# An antibody Fv against a GntR family regulator

The binder, an antibody Fv, covers a largely helical surface where charged side chains flank small, mostly nonpolar ones. This surface belongs to a GntR family transcriptional regulator from Actinomycetes, possibly represented by just one domain. All structures and outcomes here are predicted by a model, and none is measured.

Target: SRLPTVRSLADDLGLAPGTVARAYRELETNGVIETRGRNGTFVAASADDATRLAQQAARAFAERVRALRLTTDEAIAYVTAALRSEPTPS

Starting design: VH: QVQLQQSGAELMKPGASVKISCKSTGYSFRLNFTEWIKQRPGHGLEWIGEILPLNNWTNYNEKFKGKATFTADTSSNTAYMQLSSLTFEDSAVYYCARLNVLTEFPAMDYWGQGTSVTVSS VL: DIVMTQSPSSLSASLGGRVTITCKASQDIYKELGWYQHRPGKGPRLLIHYASILEPGIPSRFSGGGSGRDYSFNISNLEPEDIATYYCLQIYRRSTFGGGTKLEIK

Modelled complex:
């Protein structure tokens, strides 16, 4: 997904824009994010990164399932519906 | 014993609306999807969309948005499809089916017997 | 939507013979595909799910296979009851049917 601009993120976090810019450069150098010219900066996807992000998403969902006291079958139904949906723009 | 029982044939005029029912027995209606399929004479099968009764989540084929509306009644284990503003192109046999998602390999494994809708002047 | 291209659109074959029907998906569907039989006057019947798993009660002369985007369905030892239209259906995302294959036996 698209990352915020350096200025927007710096304003949101109360940081100097140079601090955010340096962080973005270090992430890009290590292949975590990529710049697509005028289209902005995006998280770089690789097989290892996709697996890690999927595991993080699964753990977050499991925590919510437990907090909401959903059964395993209900959780399966909700996830199936989400996978069958058109992605929501964000 | 899994069964999907559909309402009977309908003869309709252009511009009217029709509501088809699909009563489910023998499985968890609430936790499985009910699928709706159109079979028009001389044409193949076409997926209309689906409903998950658990939360009334619906998913429509874009071609049928505005034409078809799904609802479900968990107290009677019955799914409904309403077709609005009927035209001659809506003449078809309509099926409901269960998409079984509580299994290792999901499938549309049980189907209703079909409901024939004929739109005629 | 994922387009399912089914071939051929019609077939004519002899009793005892063998036919092959194919479906090609517009993207990887990870074997989330079923094969269905639709006889006139009857509702569709699931024959094979997950590309290759035969449904209980379906004769072993029906088989399926494939992966990725390319899937096949075979009927061997054709019998008169096999006269029907056959469809592939992907359930990976919003479901889509192949165009169907009408089988006639001469």
């Amino acid at each position: 997904s698209r990352l915020p601009t350096v200025r927007s993120l710096a304003d949101d976090l109360g940081l100097a824009p140079g601090t955010v810019a340096r962080a973005y450069r270090e992430l890009e150098t290590n292949g975590v994010i990529e710049t697509r010219g005028r289209n902005g900066t995006f998280v770089a996807a690789s097989a290892d990164d996709a697996t890690r992000l999927a595991q993080q998403a699964a753990r977050a969902f499991a925590e919510r399932v437990r907090a909401l006291r959903l059964t395993t079958d209900e959780a399966i139904a909700y996830v199936t519906a989400a996978l069958r949906s058109e992605p929501t723009p964000s | 014993q899994v069964q999907l029982q559909q309402s009977g044939a309908e003869l309709m005029k252009p511009g009217a609306s029709v509501k088809i029912s699909c009563k489910s027995t023998g499985y968890s209606f609430r936790l499985n999807f009910t699928e709706w399929i159109k079979q028009r004479p001389g044409h193949g099968l076409e997926w209309i969309g689906e409903i998950l009764p658990l939360n009334n989540w619906t998913n429509y084929n874009e071609k049928f948005k505005g034409k078809a509306t799904f609802t479900a009644d968990t107290s009677s284990n019955t799914a409904y499809m309403q077709l609005s503003s009927l035209t001659f192109e809506d003449s078809a046999v309509y099926y409901c089916a269960r998409l079984n998602v509580l299994t290792e390999f999901p499938a549309m494994d049980y189907w209703g017997q079909g409901t024939s809708v004929t739109v005629s002047s | 939507d994922i387009v399912m291209t089914q071939s051929p659109s019609s077939l004519s074959a002899s009793l005892g013979g063998r036919v092959t029907i194919t479906c090609k998906a517009s993207q990887d569907i990870y074997k989330e595909l079923g094969w269905y039989q639709h006889r006139p006057g009857k509702g569709p019947r699931l024959l094979i799910h997950y590309a290759s798993i035969l449904e209980p009660g379906i004769p072993s002369r029906f088989s399926g296979g494939g992966s990725g985007r390319d899937y096949s369905f075979n009927i061997s030892n054709l019998e008169p009851e096999d006269i029907a239209t056959y469809y592939c259906l992907q359930i990976y995302r919003r479901s889509t049917f192949g165009g169907g294959t009408k089988l006639e036996i001469k």

Numbering is sequential along each chain. Substitutions are all in the binder, whose residues are marked heavy or light; unmarked residues are the target's. Each variant is built on and compared with the incumbent, the best design so far.

## The heavy loops along the target helix

Problem. How does heavy Val101Pro + heavy Leu102Gln affect binding? In CDR-H3, the valine rests against Thr80 and the leucine against Asp73.

Solution. Predicted binding is tighter, and this variant becomes the incumbent. The proline touches both Ala77 and Thr80, while the glutamine reaches Ile76 and hydrogen-bonds to the Asp73 backbone. A stiffer, closer-fitting loop may outweigh the loss of light Arg94's salt bridge to Glu86.

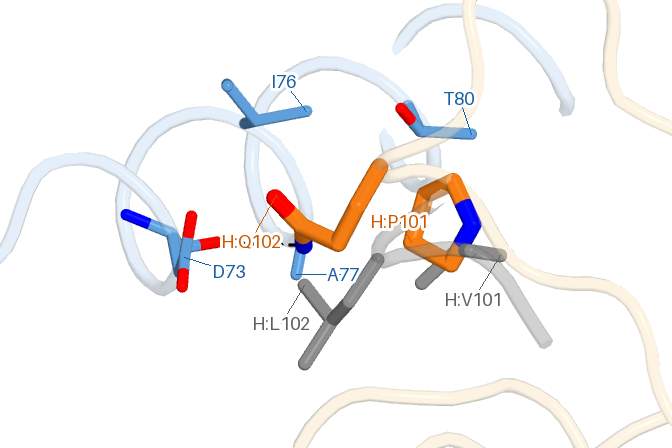
Heavy Val101Pro + heavy Leu102Gln beside Asp73, Ile76, Ala77 and Thr80, with old side chains gray, new ones orange and target residues blue. Each close-up shows one of several predicted models, with close polar atoms joined by dashes; only those that persist from model to model count as bonds in the text.

Problem. Does heavy Leu31Ile + heavy Phe33Tyr + heavy Gln102Glu improve attachment? The leucine touches Asp73 and Glu74, the phenylalanine Thr80 and Ala81, and the glutamine Asp73 and Ile76.

Solution. No, predicted attachment is far poorer, and the model finds no reliable placement. Glutamate may be repelled by Asp73, though either CDR-H1 substitution could also be responsible.

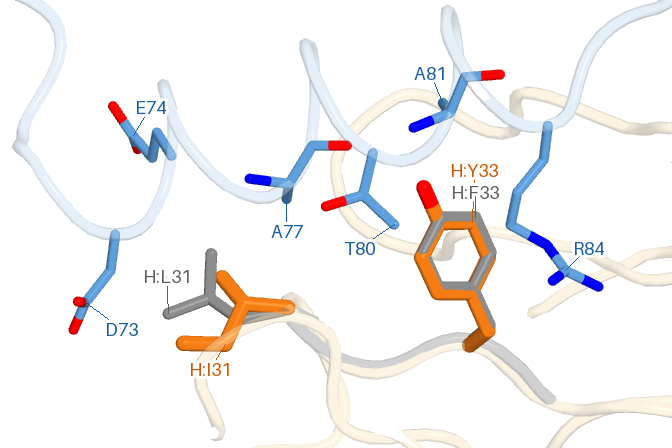
Heavy Phe33Tyr + heavy Leu31Ile, overlaid on the incumbent's pose near Asp73, Glu74, Thr80 and Ala81.

Problem. Is binding lost with heavy Phe33Val + heavy Leu54Phe? The phenylalanine covers Thr80 and Ala81; the CDR-H2 leucine meets Glu74 and Tyr78.

Solution. Yes, predicted binding declines, and the arrangement becomes uncertain. Valine may leave a gap over the helix, or the new ring may crowd Tyr78.

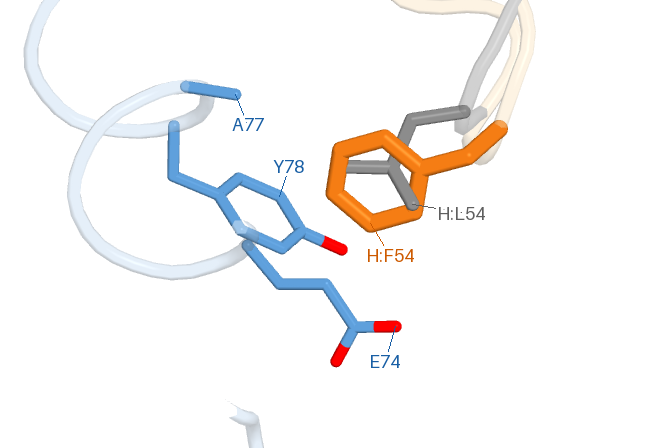
Heavy Leu54Phe near Glu74, Ala77 and Tyr78.

## Both chains at the helix and its end

Problem. How does heavy Gln102Leu + light Arg94His compare? The glutamine contacts Asp73 and Ile76, and the CDR-L3 arginine shares a backbone hydrogen bond with Arg84.

Solution. It is predicted to bind much as the incumbent does, and is set aside. Leucine keeps both neighbours without the hydrogen bond to Asp73; histidine preserves the backbone link and adds Ser85 and Glu86. Either the glutamine's bond matters little or other gains offset it.

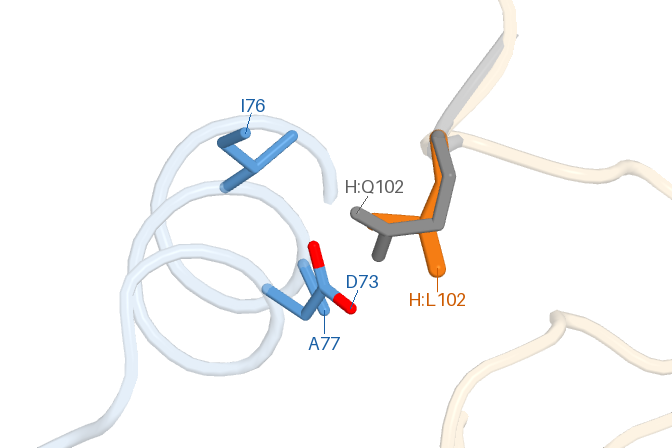
Heavy Gln102Leu beside Asp73, Ile76 and Ala77.

Problem. Does the binder attach better after heavy Leu52Ala + light Arg93Lys? The leucine lies against Ala77, and the arginine hydrogen-bonds to the Leu83 backbone.

Solution. No, it is predicted to attach far less well, with no dependable docking. Both side chains shorten, which could open a cavity over Ala77 or break the bond to Leu83.

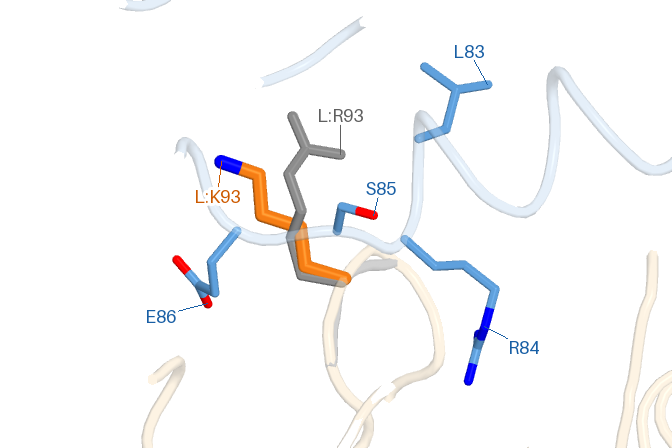
Light Arg93Lys, overlaid on the incumbent's pose near Leu83, Arg84, Ser85 and Glu86.

Problem. Does heavy Arg30Lys + heavy Leu31Phe + heavy Glu50Pro cost binding? The arginine forms a salt bridge with Glu74, the leucine touches Asp73 and Glu74, and the glutamate pairs with Arg84.

Solution. Yes, predicted binding falls sharply, and the contacts cannot be trusted. Proline may distort the strand leading into CDR-H2, or phenylalanine may be too bulky; neither is tested alone.

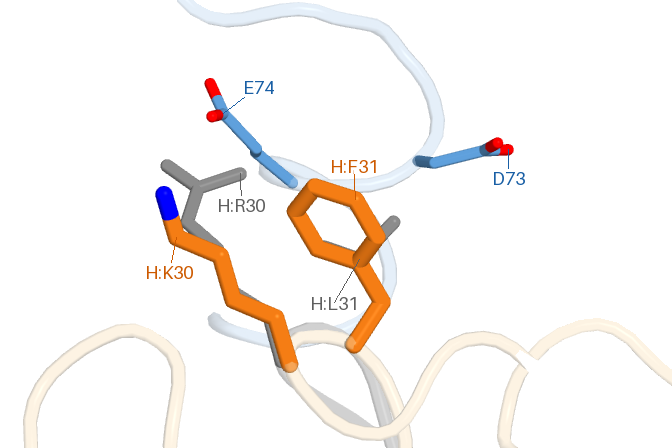
Heavy Leu31Phe + heavy Arg30Lys, overlaid on the incumbent's pose near Asp73 and Glu74.

Problem. What does heavy Pro101Val + heavy Gln102Leu + light Ile91Val do to binding? The proline touches Ala77 and Thr80, the glutamine Asp73 and Ile76, and the isoleucine's backbone bonds to Arg84.

Solution. Predicted binding is weaker. The binder shifts, and the restored heavy residues lose Ala77 and Ile76, while the light backbone bond survives. Since leucine was tolerated earlier alongside proline, losing the proline is a plausible cause, although the light substitution may contribute.

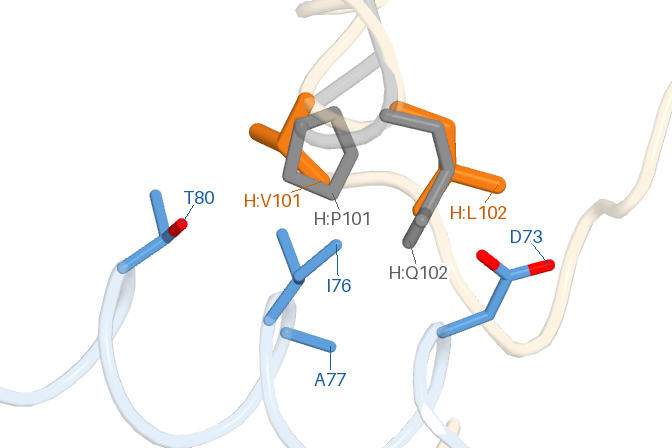
Heavy Gln102Leu + heavy Pro101Val beside Asp73, Ile76, Ala77 and Thr80.

## The face from Asp73 to Arg84

Problem. Is attachment better with heavy Asn55Ser + heavy Leu99Tyr + heavy Gln102His? The asparagine meets Tyr78, the leucine only grazes Arg84, and the glutamine contacts Asp73 and Ile76.

Solution. Yes, it is predicted to attach better, and becomes the incumbent. Serine keeps Tyr78, histidine keeps Asp73 and Ile76 without the hydrogen bond, and tyrosine lies against Thr80 and Arg84. The tyrosine plausibly fills spare room, but the three substitutions share the credit.

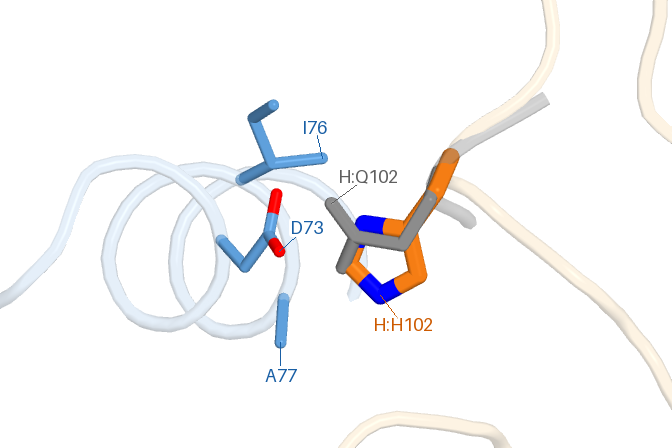
Heavy Gln102His beside Asp73, Ile76 and Ala77.

Problem. Is binding lost with heavy Pro101Lys alone? The proline now touches Thr80.

Solution. Yes, predicted binding drops steeply, leaving no credible placement. A long, charged, flexible side chain probably suits this close approach to the helix poorly, whereas compact proline and valine both fit.

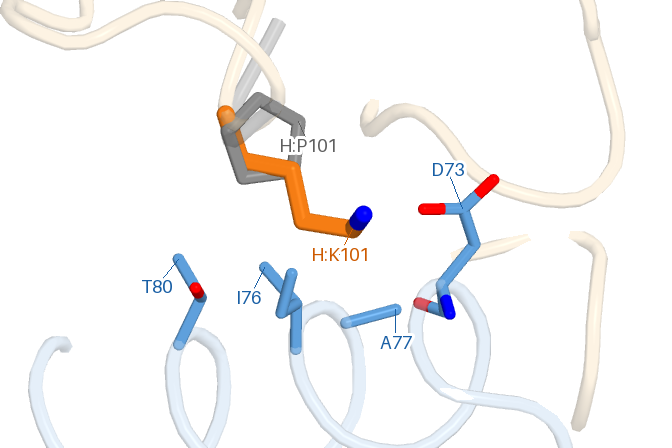
Heavy Pro101Lys, overlaid on the incumbent's pose near Asp73, Ile76, Ala77 and Thr80.

Problem. How does heavy Leu31Tyr + heavy Asn59Ser compare? The leucine touches Asp73 and Glu74, and the asparagine hydrogen-bonds to the Arg84 backbone.

Solution. It is predicted to bind far more weakly, in no well-defined orientation. The ring may crowd the acidic pair, or serine may fall short of Arg84.

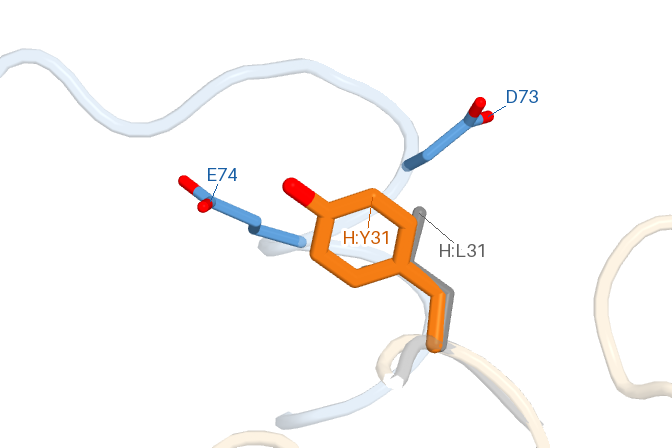
Heavy Leu31Tyr, overlaid on the incumbent's pose near Asp73 and Glu74.

Problem. Does heavy Leu31Met + heavy His102Lys + light Tyr92Leu improve attachment? The leucine meets Asp73 and Glu74, the histidine Asp73 and Ile76, and the tyrosine has no persistent partner.

Solution. No, predicted attachment is poorer. Methionine keeps the same neighbours, and the new leucine just brushes Arg25, Leu83 and Arg84. Lysine gains a salt bridge to Asp73 but leaves Ile76, perhaps trading nonpolar contact for an exposed charge pair worth little in water.

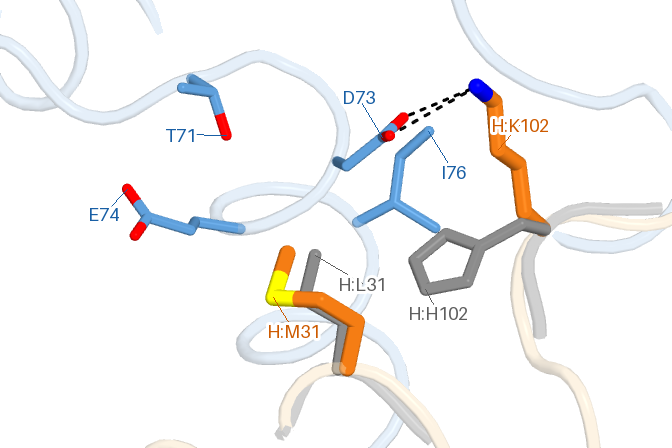
Heavy Leu31Met + heavy His102Lys near Asp73, Glu74 and Ile76, with the old binder overlaid on the new pose.

Problem. Does heavy Glu50Trp cost binding? The glutamate lies against Arg84 and forms a salt bridge with it.

Solution. No, predicted binding improves, making this the incumbent. Tryptophan covers Ala81 and Arg84, and the binder shifts: heavy Phe33 reaches Arg84, and heavy Trp57 gains Tyr78 and Ala82. Light Ile91 and light Ser95 lose their hydrogen bonds to Arg84. Aromatic faces suit arginine's flat, charged tip, and that enclosure probably outweighs the polar losses, especially as heavy Glu35 still supplies a countercharge.

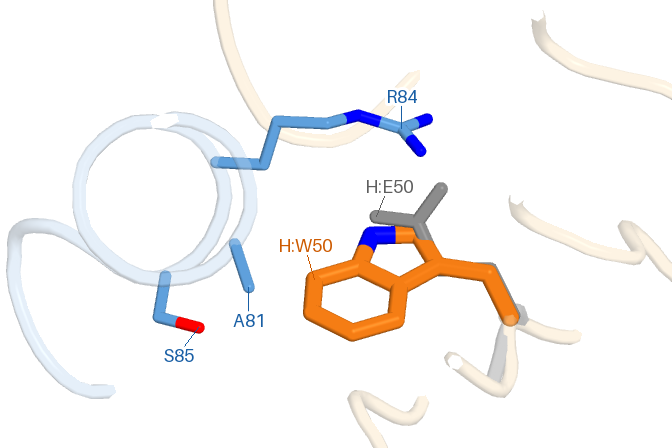
Heavy Glu50Trp beside Ala81, Arg84 and Ser85, with the old binder overlaid on the new pose.

## The patch from Arg7 to Thr29 and its neighbours

Problem. How does heavy Thr103Val affect binding? The threonine shares a backbone hydrogen bond with Gly18.

Solution. Predicted binding is about the same, so the incumbent stays. The binder shifts, valine finds no lasting partner, and heavy Glu104 loses Arg7 and Pro17. These contacts therefore seem to contribute little.

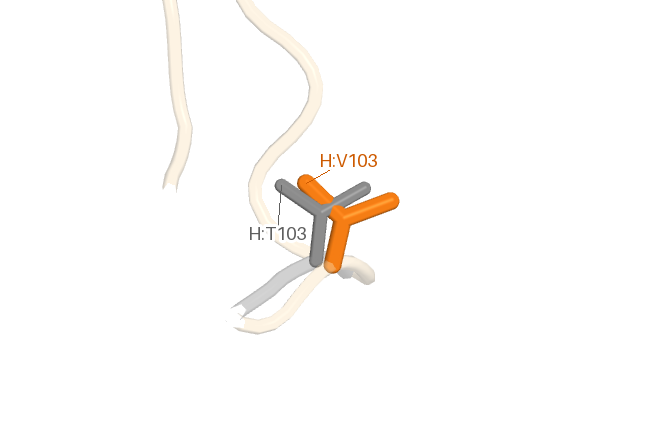
Heavy Thr103Val, with no target residue close enough to be drawn.

Problem. Is attachment better after heavy Trp50Glu + heavy His102Phe + heavy Glu104Pro? The tryptophan covers Ala81 and Arg84, the histidine touches Asp73 and Ile76, and the glutamate engages Arg7, Pro17 and Gly18.

Solution. No, it is predicted to be far poorer. The binder moves, recovering polar bonds to Arg84 but losing the aromatic contacts that came with tryptophan. Phenylalanine keeps Asp73 and Ile76, while proline has no stable contact. Removing tryptophan probably explains part of the drop, and proline may also bend CDR-H3 unfavorably.

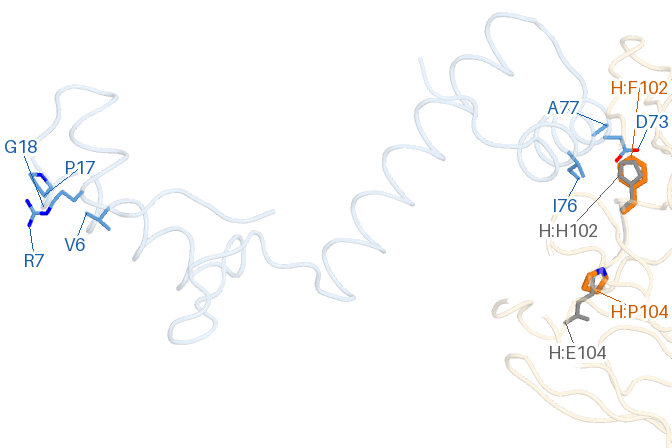
Heavy His102Phe + heavy Glu104Pro near Arg7, Pro17, Gly18, Asp73 and Ile76.

Problem. Is binding lost with heavy Trp50Glu + heavy Tyr99Leu + heavy His102Leu? The tryptophan covers Ala81 and Arg84, the tyrosine touches Arg84 and hydrogen-bonds to Arg22, and the histidine meets Asp73 and Ile76.

Solution. Yes, predicted binding declines. The salt bridge and light-chain bonds to Arg84 return, but heavy Leu99 hardly reaches it; heavy Leu102 keeps both neighbours. Again, polar bonds seem a poor replacement for aromatic cover.

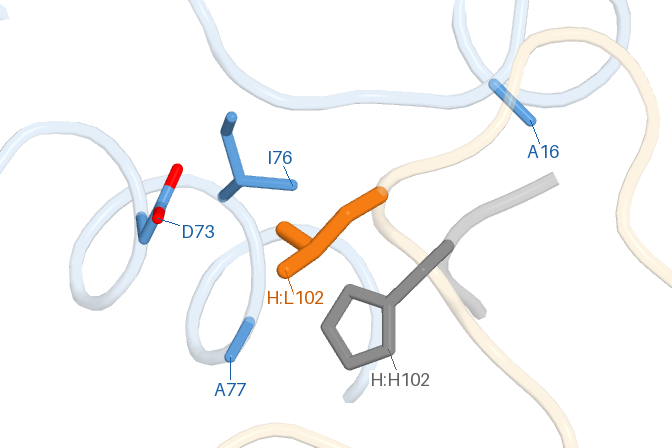
Heavy His102Leu near Ala16, Asp73, Ile76 and Ala77.

Problem. How does light Tyr92Ser compare? In the incumbent, this tyrosine hydrogen-bonds to Thr29.

Solution. It is predicted to bind about as well, and is not adopted. Serine makes no sustained contact, light Tyr30 loses its bond to Thr29, and light Glu32 no longer rests against Arg25. This edge appears tolerant.

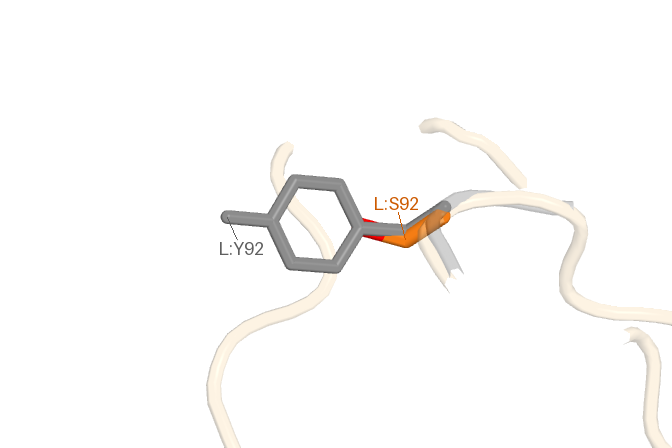
Light Tyr92Ser, with the old binder overlaid on the new pose and no target residue close enough to be drawn.

## The whole interface

The best design carries heavy Glu50Trp + Asn55Ser + Leu99Tyr + Val101Pro + Leu102His, with the light chain unchanged. It is predicted to bind far better than the start, though its modelled interface is only moderately confident.

Final design: VH: QVQLQQSGAELMKPGASVKISCKSTGYSFRLNFTEWIKQRPGHGLEWIGWILPLSNWTNYNEKFKGKATFTADTSSNTAYMQLSSLTFEDSAVYYCARYNPHTEFPAMDYWGQGTSVTVSS VL: DIVMTQSPSSLSASLGGRVTITCKASQDIYKELGWYQHRPGKGPRLLIHYASILEPGIPSRFSGGGSGRDYSFNISNLEPEDIATYYCLQIYRRSTFGGGTKLEIK

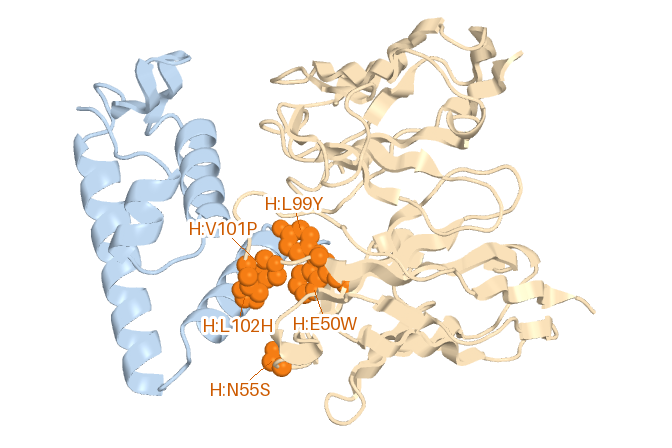
The final complex, target pale blue and binder pale orange, with side chains that differ from the start as orange spheres.

The predictions favor close cover of the helix from Asp73 to Ser85. Around Arg84 they favor aromatics, most clearly heavy Trp50, alongside heavy Phe33 and heavy Tyr99, with heavy Glu35 balancing the charge. Thr80 suits compact heavy Pro101, and Asp73 and Ile76 suit an uncharged residue at heavy 102 that reaches both. Contacts with Arg7, Gly18 and Thr29 appear less important.

They also favor keeping heavy Arg30, Leu31, Leu52, Leu54 and Asn59, and light Arg93, although these were changed only in combinations. The clearest thing to avoid is lysine at heavy 101. Charge at heavy 102, rings at heavy 31, and proline at heavy 50 or 104 are suspect too, as is giving up close packing for a salt bridge.